The target is a Tsi6 domain-containing protein from Pseudomonas.

Target sequence: MLSDSLRNVNQQIEKTIAAIRDKCIASDEVVVADYLKRYEASLALIGTGSKQKLEASLKGLLNCTRGYLETTSHYDQKFLGEMCETERLIKQLLKDKLL

Starting nanobody, numbered sequentially along the chain: QVQLVESGGGLVQAGGSLRLSCAASGLTLSSYNMAWFRRAPGKEREFVAAIPVLIDYTYYADSVKGRFTISRDHAKNTVSLQMNSLRPEDTAVYYCAARRFGRKGNVLEPENYDYWGQGTRVTVSA

In silico complex, binder last:
Amino acid sequence: MLSDSLRNVNQQIEKTIAAIRDKCIASDEVVVADYLKRYEASLALIGTGSKQKLEASLKGLLNCTRGYLETTSHYDQKFLGEMCETERLIKQLLKDKLL
Amino acid sequence: QVQLVESGGGLVQAGGSLRLSCAASGLTLSSYNMAWFRRAPGKEREFVAAIPVLIDYTYYADSVKGRFTISRDHAKNTVSLQMNSLRPEDTAVYYCAARRFGRKGNVLEPENYDYWGQGTRVTVSA
Repeated sequence: MLSDSLRNVNQQIEKTIAAIRDKCIASDEVVVADYLKRYEASLALIGTGSKQKLEASLKGLLNCTRGYLETTSHYDQKFLGEMCETERLIKQLLKDKLL
Repeated sequence: QVQLVESGGGLVQAGGSLRLSCAASGLTLSSYNMAWFRRAPGKEREFVAAIPVLIDYTYYADSVKGRFTISRDHAKNTVSLQMNSLRPEDTAVYYCAARRFGRKGNVLEPENYDYWGQGTRVTVSA
């Protein structure tokens, strides 16, 4: 059984994966493909992996939005908004020690 | 010399199935996004399905989603399109296309593909 906080992170990761896949249609970028792989790996660990592996995986998502924004001025892209929201929820989850 | 050769087209009744194959030579599938497009009589070429290199995910036009499956066989250097629950509106010439990964341009647009097969005709009768 997932906690409410972890369920929220799971749902937001799913939304973010869908948005990143849409971005991959418009732009065949290696860095965006890497974000997708990281997100899919984190999703696969929720509810089935060790808490330590999951925590490390979720921490690996925290810099994706900032890293991409260093290369563009187009800040209103849907996948960036979804990644930002995922990162916010992960930070809150970790701060509250709800993993 | 890059060459894409489609096969597997033909005449089939509505509700039937066909499997199209695209044999590639002069390129390796590990370096190319592969796609199927089709042209119905009197219409422009439209996207059907794509299988990118960089991600483990496949894309489908809404009109074929759930009925068609694109796949890739690296050992045979082929791309396939399994077409199930065929409808008369699927009648078209089907084209295999290739573009090198990591390039700009929407992967659903035919003008962004560099290599094309000659096409294989699919006719779906009522």

All structures and binding outcomes here are computed predictions, not measurements.

## L54F in CDR2

For the L54F variant, predicted affinity declines sharply from the starting design. The binder's L54 rests against target residues D28 and V30, but with phenylalanine there is no reliable model of the complex. A rigid ring may be too bulky for this spot.

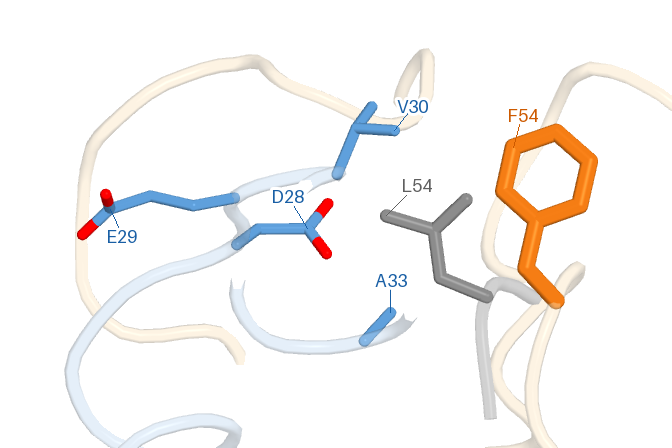
L54F near target D28, E29, V30 and A33, with the old side chain gray, the new one orange and target residues blue. Each close-up shows one of several predicted models, with close polar atoms joined by dashes; the text goes by what most predictions agree on, which may be fewer bonds.

## F101H in CDR3

When F101H is applied, binding should persist about unchanged. Either ring only grazes target D28. Further along the binder's loop, G105 and N106 gain backbone hydrogen bonds to target S27 and A26, respectively, and N106 settles against A26. These additions bring no clear benefit, so the start remains the running best.

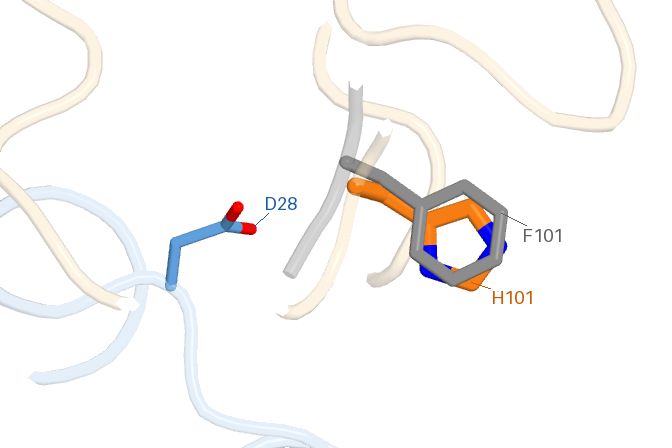
F101H beside target D28.

## Y57W in CDR2

For binding to the target, Y57W is predicted to be very harmful. The binder's Y57 lies against target R21, while the tryptophan variant finds no dependable placement. Aromatic rings often pair well with arginine, but the larger indole may not fit here.

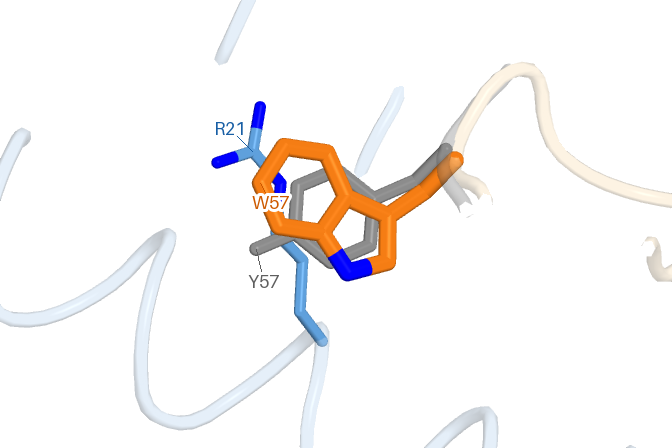
Y57W beside target R21.

## Y59F in CDR2

Y59F likely disfavors complex formation by a wide margin. The binder's Y59 contacts target R21 and I25 and hydrogen bonds to the R21 backbone. Phenylalanine lacks only the hydroxyl, yet the binding mode becomes uncertain, suggesting that this bond helps anchor the starting design.

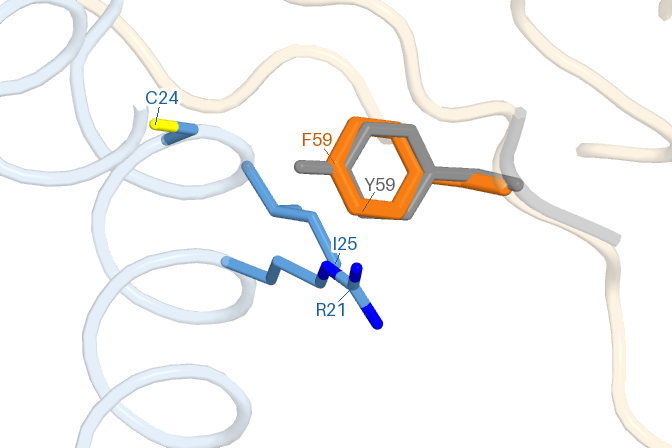
Y59F with target R21, C24 and I25.

## F101G in CDR3

Upon F101G, the complex is expected to form far more readily, and this variant becomes the running best. Glycine, like phenylalanine, hardly reaches target D28. The binder gains backbone hydrogen bonds from G105 to target S27 and from N106 to target A26, plus packing between N106 and A26.

F101H gains the same contacts without improving, so they cannot be the whole explanation. Removing the ring may relieve crowding or let the loop bend with less strain.

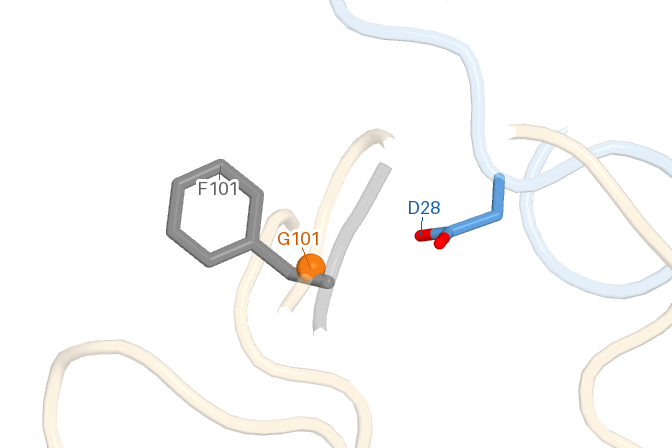
F101G beside target D28.

## G105Q in CDR3

For the G105Q variant, built on F101G, computed affinity holds steady. The hydrogen bond to target S27 survives, as makes sense for a link between backbones. The binder's K104 loses contact with target E29 at no evident cost. The mutation is not kept.

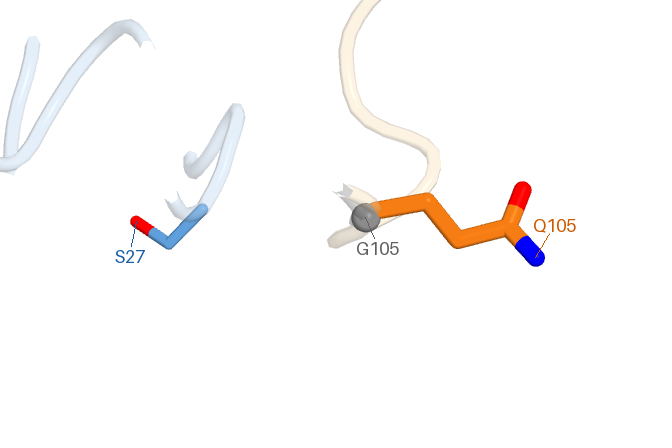
G105Q beside target S27.

## Y57L in CDR2

With Y57L applied, binding should stay about the same. Leucine gives up the tyrosine's contact with target R21 and finds no lasting replacement. That contact appears dispensable in the running best, which fits the idea that tryptophan's problem is bulk. Y57 stays.

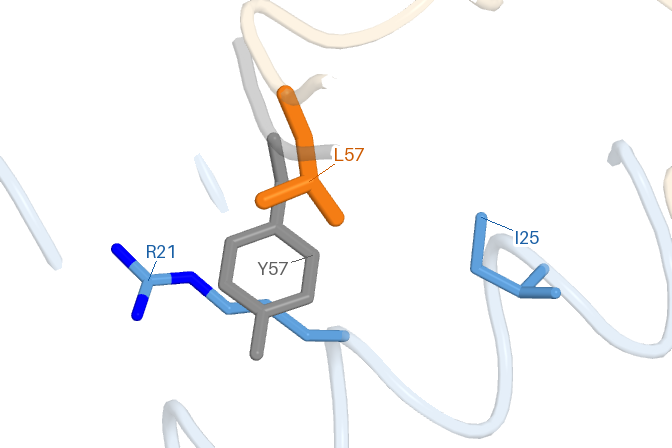
Y57L with target R21 and I25.

## L108F in CDR3

L108F is predicted to do serious harm to binding. Both leucine and phenylalanine sit against target I25, so the contacts do not explain the drop. A branched aliphatic side chain may simply match isoleucine's shape better than a flat ring.

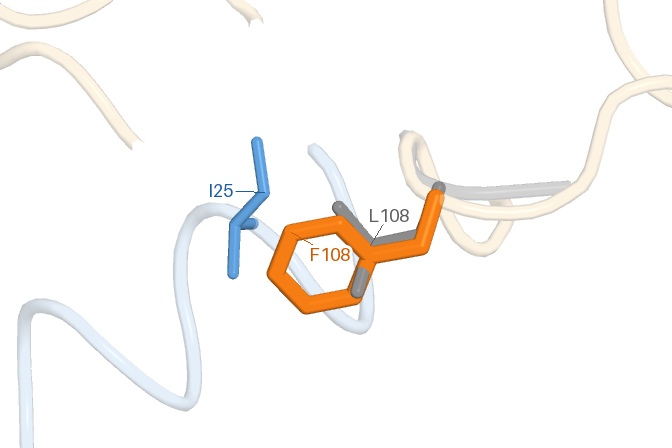
L108F beside target I25.

## P52F in CDR2

P52F likely makes complex formation much less favorable. Proline only brushes target I25, whereas phenylalanine presses against it. Elsewhere, however, the binder's L54 loses target D28, its V107 loses target I25, and its G105 loses the backbone bond to target S27. The ring seems to win its contact by displacing its neighbors.

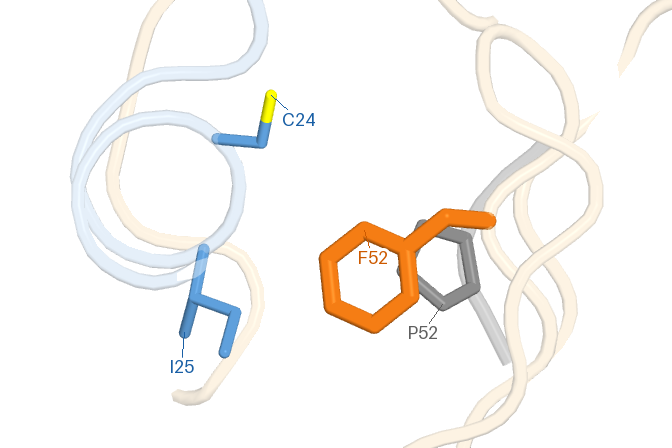
P52F with target C24 and I25.

## L54Y in CDR2

Upon L54Y, the modelled complex forms far less readily. In the running best, L54 touches target D28, E29 and V30, and tyrosine keeps only D28 and V30. The binder's K104 also leaves E29, while its G105 and N106 lose their backbone bonds to target S27 and A26. Together with L54F, this suggests that a ring here crowds the interface.

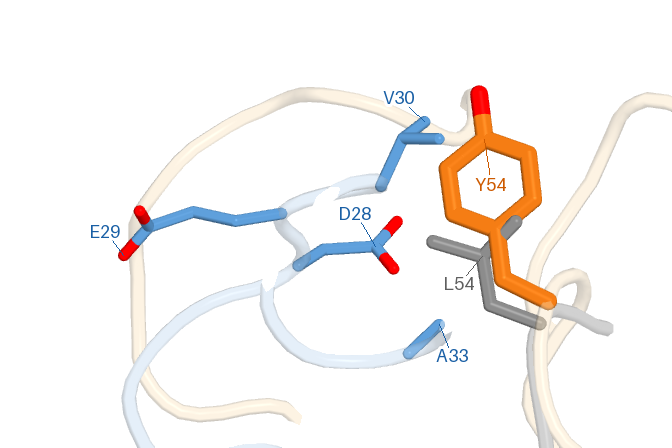
L54Y with target D28, E29, V30 and A33.

## I55V in CDR2

For the I55V variant, predicted affinity declines. The binder's I55 covers a hydrophobic patch formed by the target's helical residues C24, A33 and L36. Valine is a carbon shorter and loses A33. A new hydrogen bond from binder Y57 to the backbone of target R21 apparently does not compensate.

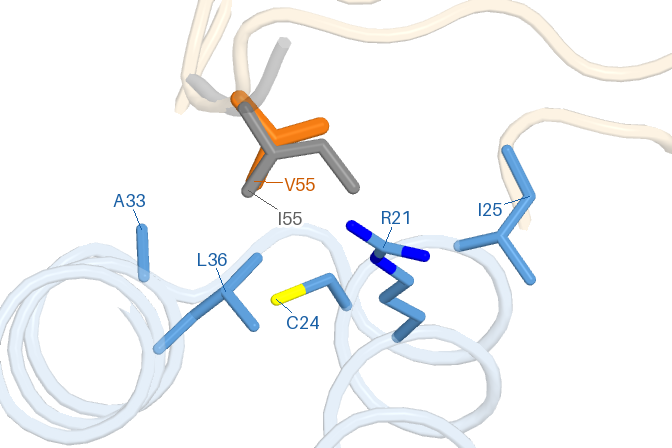
I55V with target R21, C24, I25, A33 and L36.

## N33F in CDR1

When N33F is applied, the hold on the target should weaken greatly. The binder's N33 hydrogen bonds to target D28, and with phenylalanine no convincing complex emerges. A large nonpolar ring cannot replace that bond and is probably a poor neighbor for a charged carboxylate.

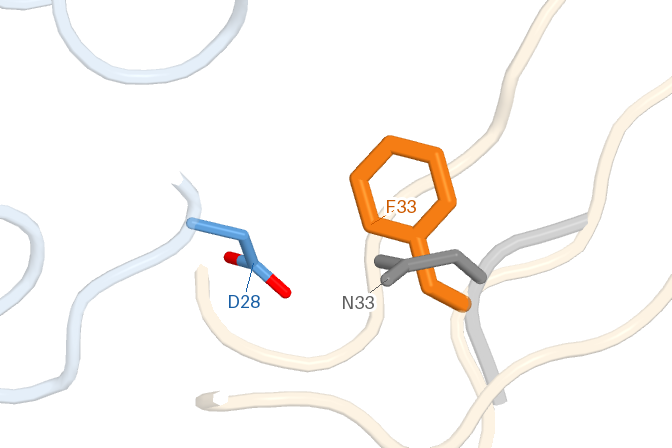
N33F beside target D28.

## G102Y in CDR3

For binding, G102Y is computed to be highly damaging. The binder's G102 hydrogen bonds to target D28 through its backbone, but the tyrosine variant cannot be placed with any certainty. This close approach may depend on having no side chain in the way.

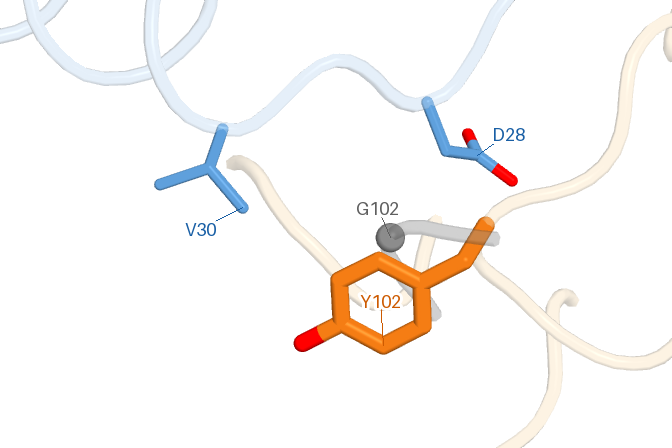
G102Y with target D28 and V30.

## K104R in CDR3

K104R likely leaves complex formation unaffected. Lysine lies against target E29, and arginine keeps that contact while adding a salt bridge. Charge pairs near solvent often add little net energy, which may be the case here. The running best keeps K104.

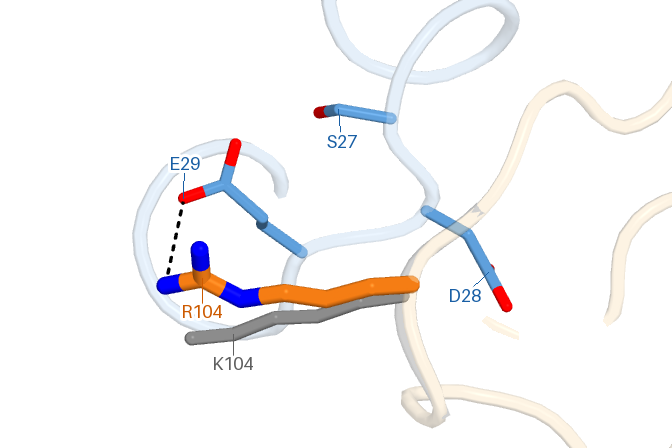
K104R with target S27, D28 and E29.

## P52A in CDR2

Upon P52A, the complex is predicted to form more readily, and the mutation joins F101G in the running best. Alanine, like proline, only skims target I25, and the binder's Y59 stops leaning on I25, so the contacts offer no obvious reason for the gain. Given P52F, a small residue here may let the surrounding loops settle more comfortably.

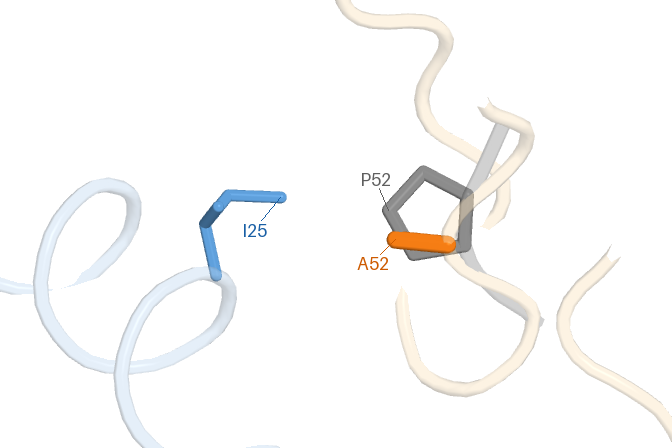
P52A beside target I25.

## I55V on the P52A/F101G background

For the I55V variant of the new running best, computed affinity again declines. This time valine retains the contacts with target C24, A33 and L36. Losing A33 therefore cannot explain both results, and isoleucine more plausibly just fills the patch better. I55 stays.

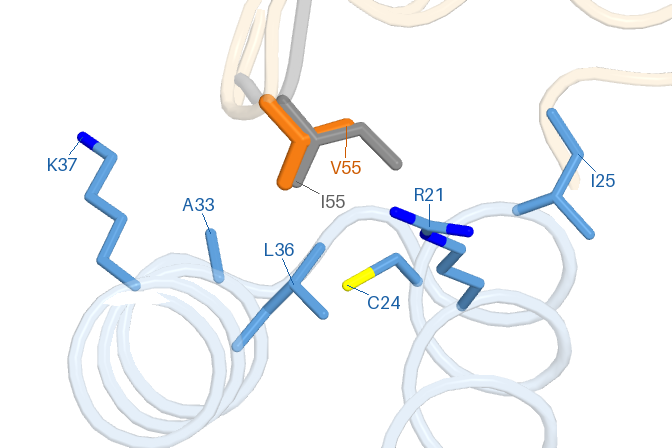
I55V with target R21, C24, I25, A33, L36 and K37.

## K104L in CDR3

With K104L applied, binding should weaken drastically. The lysine contacts target E29, whereas the leucine variant has no trustworthy binding mode. Since arginine is tolerated, this acidic target loop seems to prefer a long, positively charged partner to a branched hydrophobic one.

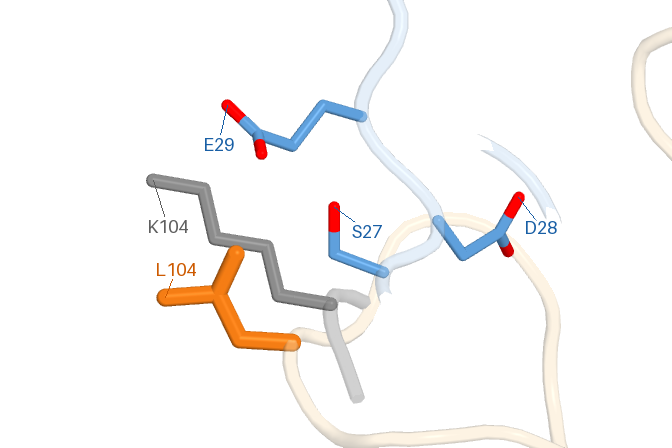
K104L with target S27, D28 and E29.

## N106M in CDR3

N106M is expected to be very detrimental to binding. The binder's N106 nestles against target A26, their backbones hydrogen bonded, and methionine leaves the complex poorly defined. Methionine has the same backbone groups, so the shorter, polar asparagine side chain may matter for fit or loop shape.

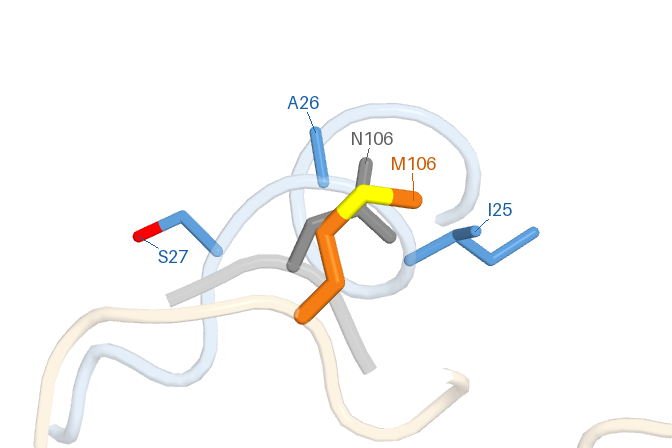
N106M with target I25, A26 and S27.

## The best design and what the target wants

The best variant of the series is P52A/F101G. It is predicted to bind far better than the start, with moderate confidence in the modelled interface.

Final sequence: QVQLVESGGGLVQAGGSLRLSCAASGLTLSSYNMAWFRRAPGKEREFVAAIAVLIDYTYYADSVKGRFTISRDHAKNTVSLQMNSLRPEDTAVYYCAARRGGRKGNVLEPENYDYWGQGTRVTVSA

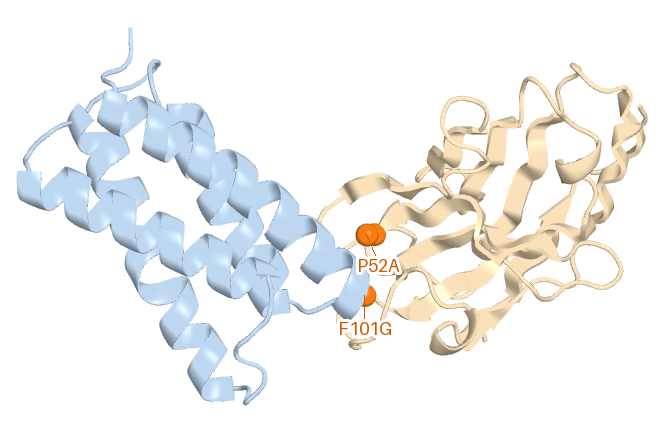
The final complex, with the target pale blue, the binder pale orange and the mutated positions 52 and 101 as orange spheres.

The predictions favor a binder that meets the target's I25 to E29 stretch with hydrogen bonds. In CDR3, V107, N106 and G105 pair backbone to backbone with target I25, A26 and S27. The binder's N33 side chain and G102 backbone engage target D28, while lysine or arginine at 104 suits target E29. Asparagine at 33 and 106 and glycine at 102 are worth keeping, and leucine at 104 is best avoided.

On the target's helices, the predictions favor aliphatic side chains: isoleucine rather than valine at binder position 55 for C24, A33 and L36, leucine at 54 for V30, A33 and the adjoining loop, and leucine at 108 for I25. Binder positions 52 and 101 hardly meet the target and do best when small. Position 57 tolerates leucine, and 105 tolerates glutamine. Tyrosine is preferred over phenylalanine at 59 in the starting design, although it is not among the final design's main contacts.

Above all, the predictions discourage added aromatic bulk, which fares far worse at binder positions 33, 52, 54, 57, 102 and 108.